# Side-chain replacements in a nanobody against a DUF6054 family protein

The target is a DUF6054 family protein from an uncultured Gemmiger species, and the sequence used here may represent one domain of it. The site combines a helical surface with neighbouring β-strands.

Target sequence: MSCTAIKMNRPSRQDFRELPVNILASFEGKTFAPELVYQELSDVNGVPVFLMVFEKFYLRNSSATAATVQILDSGTEQTATIIGTGGGSGVLNTNYGSHADLTAALAAALAKYGFTKVDV

Starting nanobody (VHH): QVQLQESGGGLVQAGGSLRLSCAASGSILDIFPMGWYRQAPGKQRELVAHSYSPDRTYYADSVKGRFTISRDNAKNTVYLQMNSLKPEDTAVYYCNANAKGVGGRFKLYWGQGTQVTVSS

Predicted starting complex, target first:
């Protein structure tokens, strides 16, 4: 099972708490869009952290692919981590593109709001 | 499957108060978060307030101290108490819910909007 990881950041902005709604809005009306299945907002000693889990079904693979997005605001930077994994054993070929596709779609949604990729 | 109905808008003089209500109906497993956006003519829709839980509420800087969001979970209803209203608060106010329906997915739902007009 492979794992796709993308890290992105932007300088802290006042619209941090709009991000979960904005990400979901970027997928409205699109066929086979990523779907949000879990979300949580935490505050750890003044640092807000969003955790979201998206799923997407890939008919070609007869499987669901999931990605986790964590976004935190340190006060100077906002950092997003996108981790995509596939479910099945022996998935070297069948889920390979699905992980990259889902994480790329989430990265593109964040990029619309000023996030840029960083080295992982 | 989830519908949002706003009420409570109207015309009010500067310094006055209004209370908006938004009732959610349909097949609802979870609503998280609920909130209010507003859109003035010629402007982009902007966040006013979110309620993630009874103790996790967030406000736009322009309304902090004047607006209070609250929820009645028994009625699946969110309220926005708007005090010390200013002409710049004039907008259509939209209820928004990030709600989990029977299919186990969170989706964005929007109400039709209710007009708030603040005269000086």
């Amino acid at each position: 099972m492979s794992c796709t990881a993308i890290k992105m950041n932007r300088p802290s902005r006042q619209d941090f708490r709009e991000l979960p709604v904005n990400i979901l809005a970027s997928f409205e009306g699109k066929t086979f869009a990523p779907e949000l299945v879990y979300q949580e907002l935490s505050d750890v000693n003044g640092v807000p952290v969003f955790l979201m889990v998206f799923e997407k079904f890939y008919l070609r693979n007869s499987s669901a692919t999931a990605a986790t997005v964590q976004i935190l605001d340190s006060g100077t930077e906002q950092t997003a981590t996108i981790i995509g994994t596939g479910g099945g054993s022996g998935v070297l070929n069948t889920n390979y593109g699905s992980h990259a596709d889902l994480t790329a779609a989430l990265a593109a949604a964040l990029a619309k709001y000023g996030f840029t990729k960083v080295d992982v | 499957q989830v519908q949002l109905q706003e009420s409570g808008g109207g015309l009010v003089q500067a310094g006055g108060s209004l209370r908006l209500s938004c009732a959610a109906s349909g097949s609802i497993l979870d609503i998280f978060p609920m909130g209010w956006y507003r859109q003035a003519p010629g402007k982009q829709r902007e966040l006013v307030a979110h309620s993630y839980s009874p103790d996790r509420t967030y406000y736009a800087d322009s309304v902090k101290g004047r607006f209070t969001i609250s929820r009645d979970n028994a009625k699946n209803t969110v309220y926005l108490q708007m005090n010390s209203l200013k002409p710049e608060d004039t907008a259509v106010y939209y209820c928004n819910a990030n709600a989990k329906g029977v299919g186990g997915r969170f989706k964005l739902y929007w109400g039709q909007g209710t007009q708030v007009t603040v005269s000086s």

Residues are numbered sequentially along each chain, without an antibody numbering scheme. Nothing here is measured: the structures are predicted, and every effect on binding is a computational judgement of the modelled interface.

In the starting model, the nanobody's CDR2 loop lies near target R17 and L41, and CDR1 meets target Q39. CDR3 spans the helical and strand surfaces, with its R105 forming salt bridges to target E35 and E55. Each candidate is made from, and compared with, the best design so far, called the reference. Replacements are always in the binder.

## CDR2 around target R17 and E18

The CDR2 pair D55E+Y58N is favored by the calculation and becomes the reference. Binder position 55 has no persistent target contact with either acid. At position 58, tyrosine lies against target R17 and L41, whereas the smaller asparagine keeps only R17, and binder R56 now rests against L41. The loop may settle better without the bulky ring, but neither replacement can be credited alone.

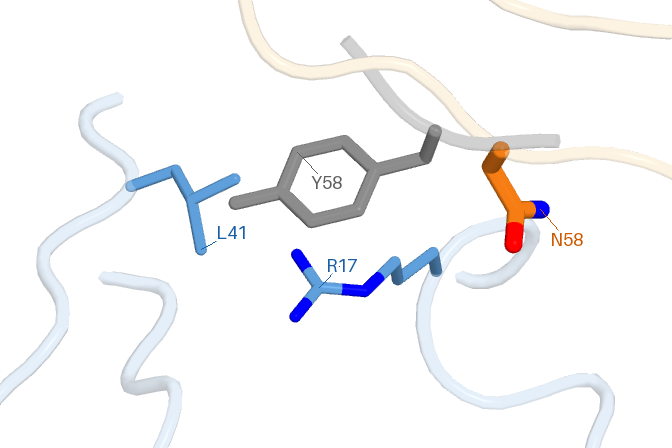
Y58N beside target R17 and L41, with the old side chain in gray, the new one in orange and target residues in blue. The close-ups each come from a single predicted structure, whose polar contacts are dashed; the text follows the consensus of the predictions, so the two can differ.

R56D, in the same loop, gives a better predicted binder and is carried forward. The arginine lies against target L41, while the aspartate turns to target R17 and forms a salt bridge. Putting an acid in place of a positive charge near R17 plausibly outweighs the accompanying loss of binder Y52's hydrogen bond to the R17 backbone.

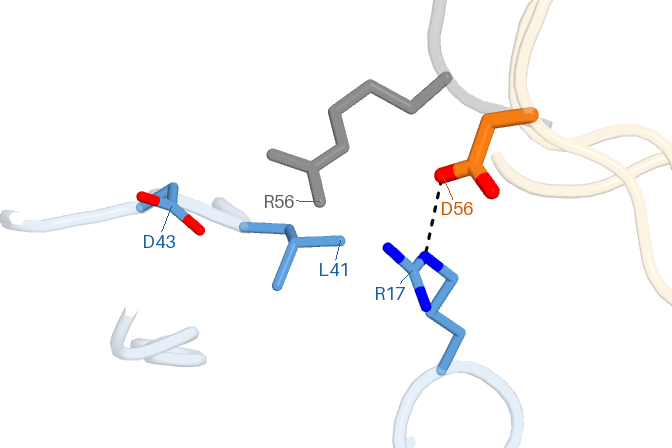
R56D with target R17, L41 and D43.

The calculation strongly disfavors Y52K, also in CDR2. In the reference, the tyrosine leans on target R17 and hydrogen-bonds to target E18. With lysine, the nanobody cannot be placed reliably. A flexible, positively charged chain is probably a poor substitute for a ring beside an arginine.

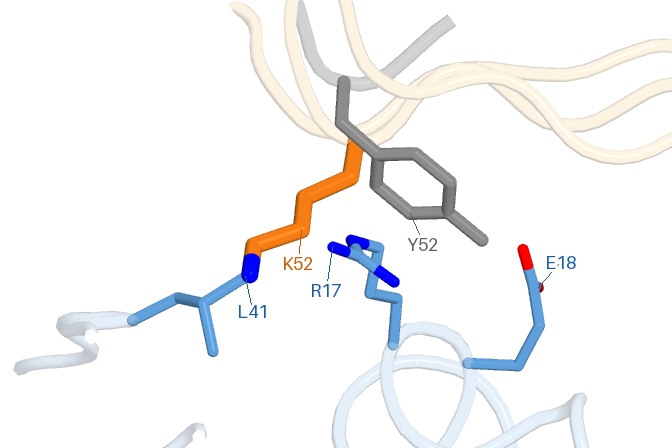
Y52K, overlaid on the earlier design's pose, with target R17, E18 and L41.

E55D+N58D in CDR2 makes a much poorer predicted binder. Binder E55 has no lasting target contact and N58 only grazes target E18, yet the candidate has no dependable pose. An aspartate at 58 might be repelled by E18, although the simultaneous reversion at 55 leaves the cause open.

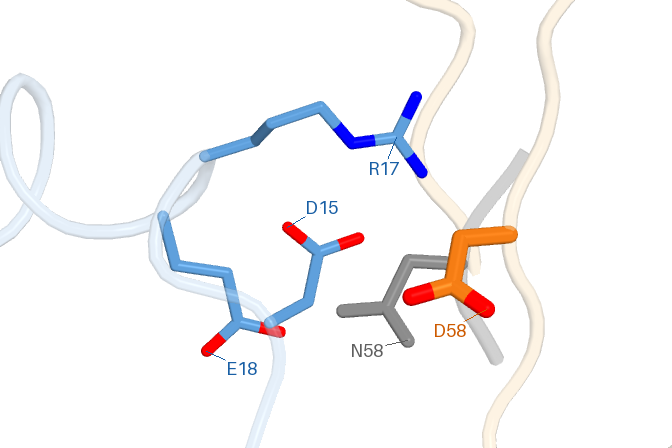
N58D with target D15, R17 and E18.

## CDR3 and CDR1 along the helical and strand surfaces

In CDR3, L108R is heavily disfavored by the calculation. The leucine sits among target V21, L24, A25 and E28, a largely nonpolar patch, and the arginine variant yields no trustworthy complex. Burying a charge there probably costs more than any pairing with E28 could return.

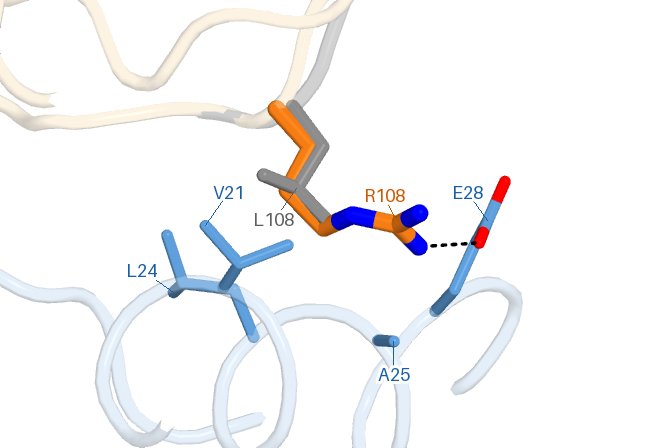
L108R with target V21, L24, A25 and E28.

Combining F32T in CDR1 with F106I in CDR3 produces a far poorer predicted binder. Binder F32 covers target Q39, L41 and F50 and makes a backbone hydrogen bond to Q39. Binder F106 runs along target L36 to Q39, with a main-chain hydrogen bond to L36. Without the two rings, the binding position is uncertain. Smaller, β-branched residues may cover the strand poorly, but the two effects cannot be separated.

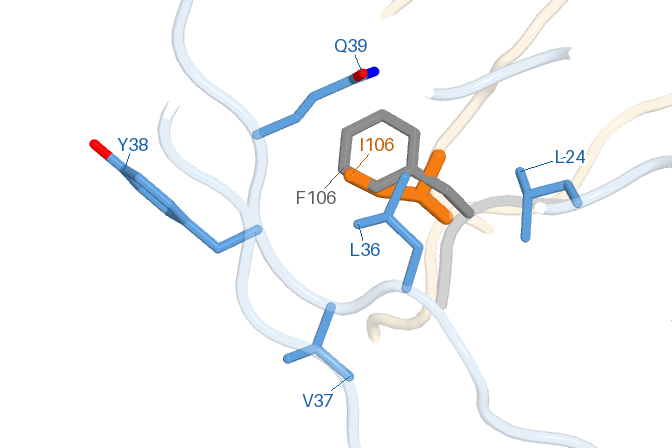
F106I, superposed on the earlier design's pose, with target L24, L36, V37, Y38 and Q39.

## The surface around target R17, V21 and L41

Y52V in CDR2 is strongly disfavored by the calculation. Valine offers neither the ring that meets target R17 nor the hydroxyl that can reach target E18, and no reliable pose emerges. Nonpolar character alone appears insufficient here.

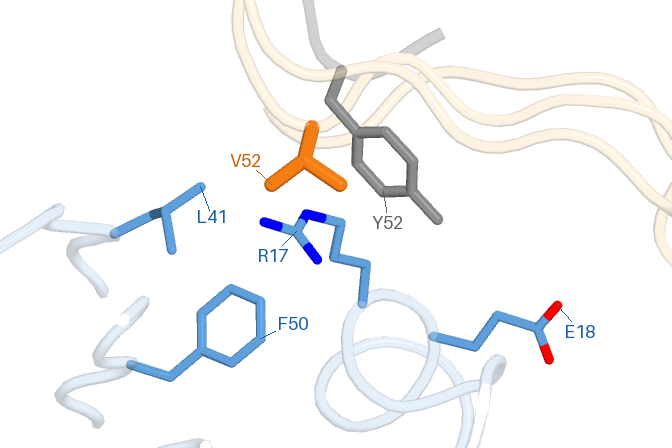
Y52V with target R17, E18, L41 and F50.

Y52H is likewise a much poorer predicted binder. The histidine does find a place, against target R17, L41 and F50, but lacks the tyrosine's hydrogen bond to target E18. A ring therefore seems insufficient too, and tyrosine's size and polar tip may both matter.

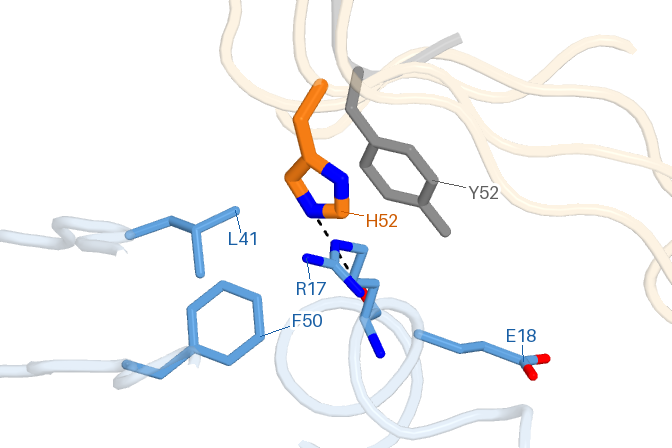
Y52H with target R17, E18, L41 and F50.

The pairing of H50R in CDR2 with F106S in CDR3 is disfavored by a wide computed margin. Binder H50 hydrogen-bonds to target E18 and touches target V21, while F106 covers the strand from target L36 to Q39. The candidate's pose is unresolved. Arginine may crowd the helix, and serine removes a broad nonpolar surface, so either could be responsible.

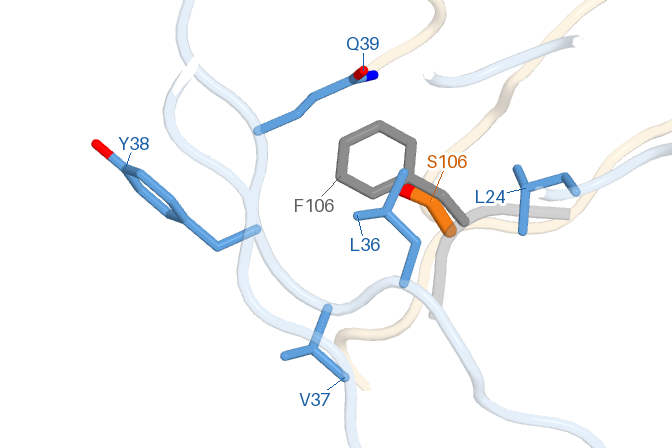
F106S, placed on the earlier design's pose, with target L24, L36, V37, Y38 and Q39.

P33V in CDR1 makes a better predicted binder and is adopted as the reference. Valine has less contact with target V21 than proline does, so the benefit is probably indirect. Neighbouring binder F32 gains target P20 and E40, and Y52 regains its hydrogen bond to the target R17 backbone. Binder D56 lies less closely against R17 but keeps its salt bridge. Removing proline's backbone constraint may let CDR1 seat its phenylalanine more fully.

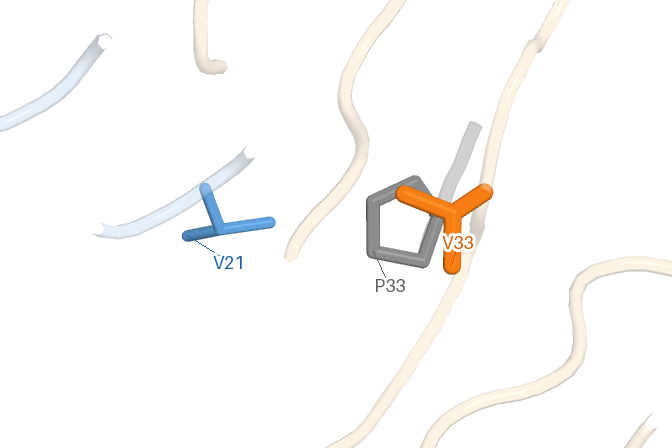
P33V beside target V21.

The calculation disfavors Y52W in CDR2. Tryptophan keeps the contacts with target R17, L41 and F50 but loses the hydrogen bond to the R17 backbone. The penalty is milder than for lysine, valine or histidine, albeit against a newer reference. This suggests that a large aromatic supplies much of what the position needs, with the hydroxyl completing the fit.

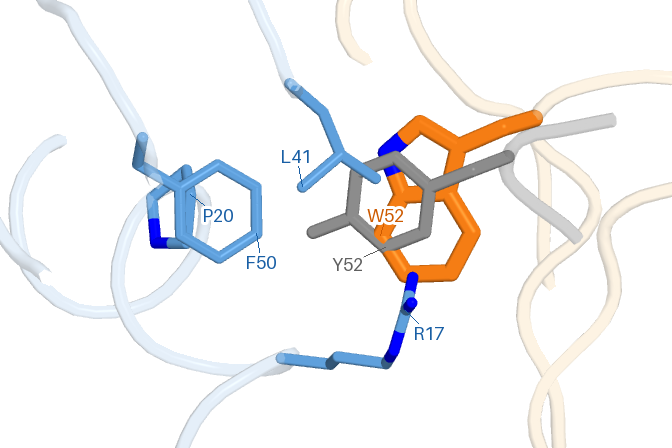
Y52W with target R17, P20, L41 and F50.

F32Y in CDR1 is a poorer predicted binder. The added hydroxyl bonds to the target R17 backbone, and the ring keeps target P20, Q39 and F50 while giving up E40 and L41. Binder N58 gains a hydrogen bond to target E18, but binder L47 loses E18, and Y52 leaves target L41 and F50. The new hydrogen bonds apparently fail to repay the disturbed nonpolar packing.

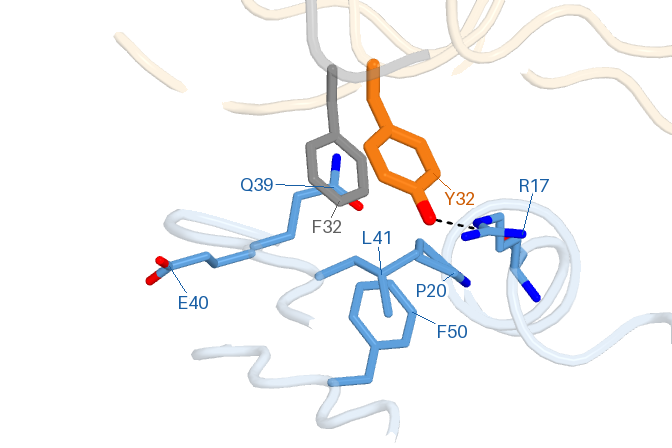
F32Y with target R17, P20, Q39, E40, L41 and F50.

H50F in CDR2 leaves predicted binding essentially unchanged, and the reference keeps histidine. Histidine contacts target E18 and V21, whereas phenylalanine contacts target R17 and E18. The exchange looks even, suggesting that either ring fits.

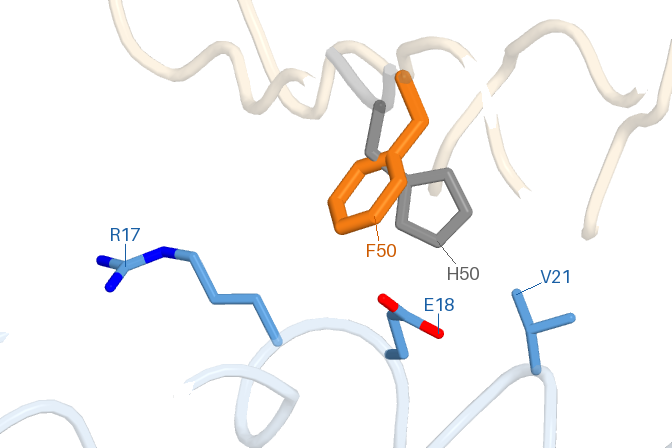
H50F with target R17, E18 and V21.

## CDR2 and its neighbours along the target strands

D56I in CDR2 is favored by the calculation and joins the reference. The salt bridge to target R17 disappears, and isoleucine instead nestles against target L41, D43 and P48. Binder H50 now hydrogen-bonds to the R17 backbone, and the backbone of binder T57 also bonds to R17. Meanwhile binder F32 loses target P20 and F50, and H50 loses target E18. Aspartate improves on arginine, but nonpolar packing with these hydrogen bonds appears to serve better still.

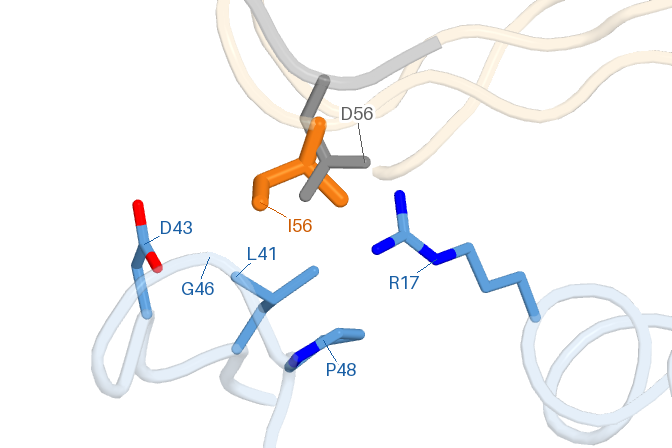
D56I with target R17, L41, D43, G46 and P48.

N98G in CDR3 yields a poorer predicted binder. Glycine cannot keep the asparagine's hydrogen bond to target Q39 and makes no lasting contact of its own. Binder F32 shifts from target E40 toward L24 and L36, and V33 gains target V21, while binder Y52 and I56 lose target F50 and P48, respectively. The asparagine may help hold the surrounding loops in register.

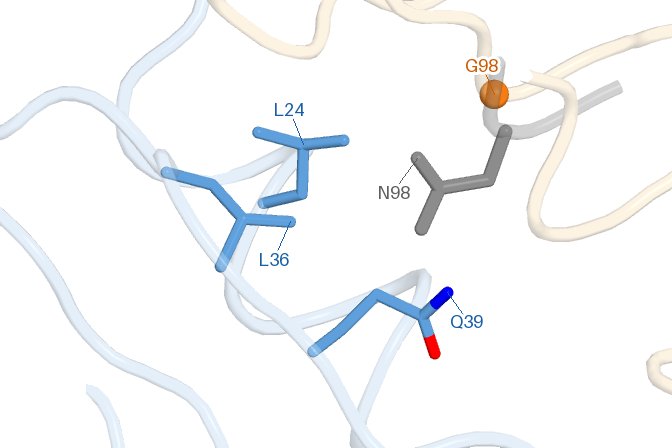
N98G with target L24, L36 and Q39.

The calculation strongly disfavors F32M in CDR1. Methionine touches the same target residues as phenylalanine, namely Q39, E40 and L41, but binder I56 loses target P48 and T57 loses its bond to target R17. These changes hardly explain so large a penalty, although a rigid, flat ring may brace the interface better than a flexible chain.

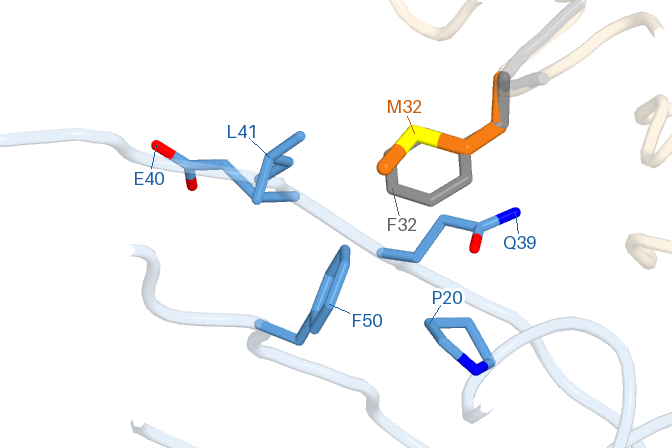
F32M with target P20, Q39, E40, L41 and F50.

I56L+T57S in CDR2 is a poorer predicted binder. Leucine retains target L41 but not D43 or P48, and with serine at 57 the backbone hydrogen bond to target R17 is lost. Binder H50 also loses its bond to R17, though F32 recovers target P20 and F50. Both replacements remove a β-branch, which may loosen the loop, but their separate contributions are unknown.

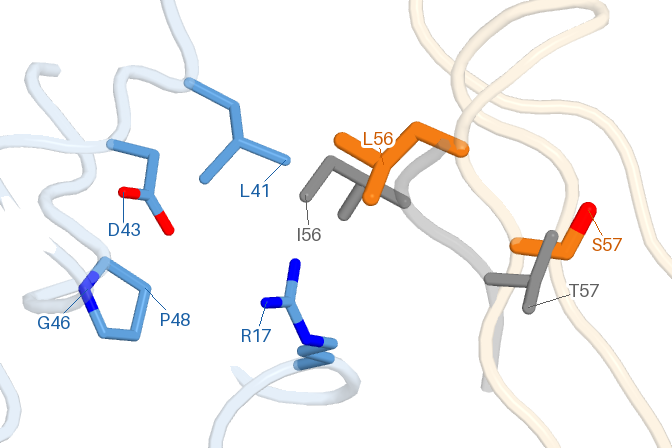
I56L+T57S with target R17, L41, D43, G46 and P48.

K100Y in CDR3 is heavily disfavored by the calculation. Both lysine and tyrosine merely brush target V37. Farther away, binder H50 trades its hydrogen bond to target R17 for contact with V21, and I56 loses target P48. The local contacts do not account for the size of this effect.

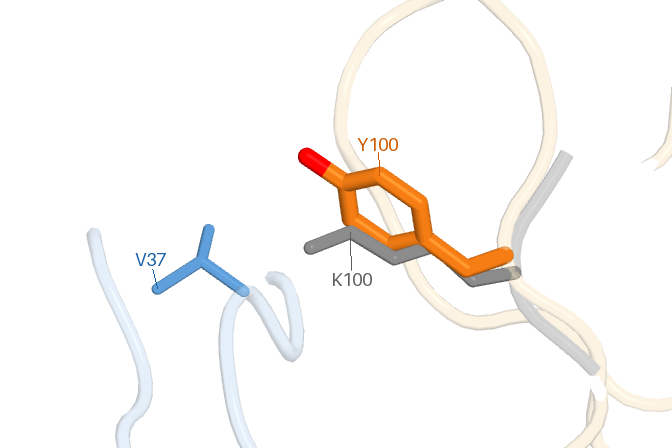
K100Y beside target V37.

## The resulting interface

The best design overall carries P33V+D55E+R56I+Y58N relative to the start. It is a far better predicted binder than the starting nanobody, and its complex is modelled with confidence.

Final sequence: QVQLQESGGGLVQAGGSLRLSCAASGSILDIFVMGWYRQAPGKQRELVAHSYSPEITNYADSVKGRFTISRDNAKNTVYLQMNSLKPEDTAVYYCNANAKGVGGRFKLYWGQGTQVTVSS

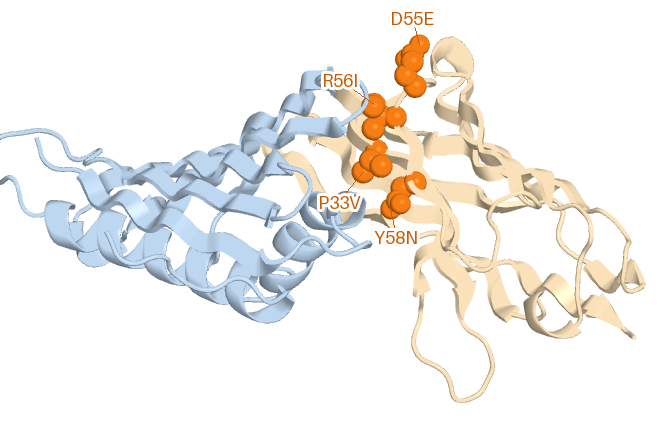
The whole final complex, with the target in pale blue, the binder in pale orange and side chains that differ from the start as orange spheres.

## What the predictions favor

Around target L41, the predictions favor a closely fitted, largely nonpolar group of binder residues. Position 32 prefers phenylalanine against target Q39 to L41, with valine rather than proline beside it at 33. Position 52 prefers tyrosine, which covers target L41 and F50 while bonding to the R17 backbone. At 56, isoleucine reaches target L41, D43 and P48 and is preferred to either charge tried. Binder H50, T57 and N58 complete the surroundings of target R17, with phenylalanine tolerated at 50.

In CDR3, the predictions favor leucine at 108 against the nonpolar helical patch, asparagine at 98 for target Q39, and lysine over tyrosine at 100. Binder F106 covers the strand from target L36 to Q39, though it is replaced only in combinations. Binder R105 pairs with target E35 and E55, but its importance is untested.

The changes to avoid are arginine at 108, smaller or bulkier substitutes for Y52, methionine or tyrosine at 32, and glycine at 98. On this target, an added hydrogen bond or salt bridge is not expected to be worth giving up well-fitted nonpolar packing.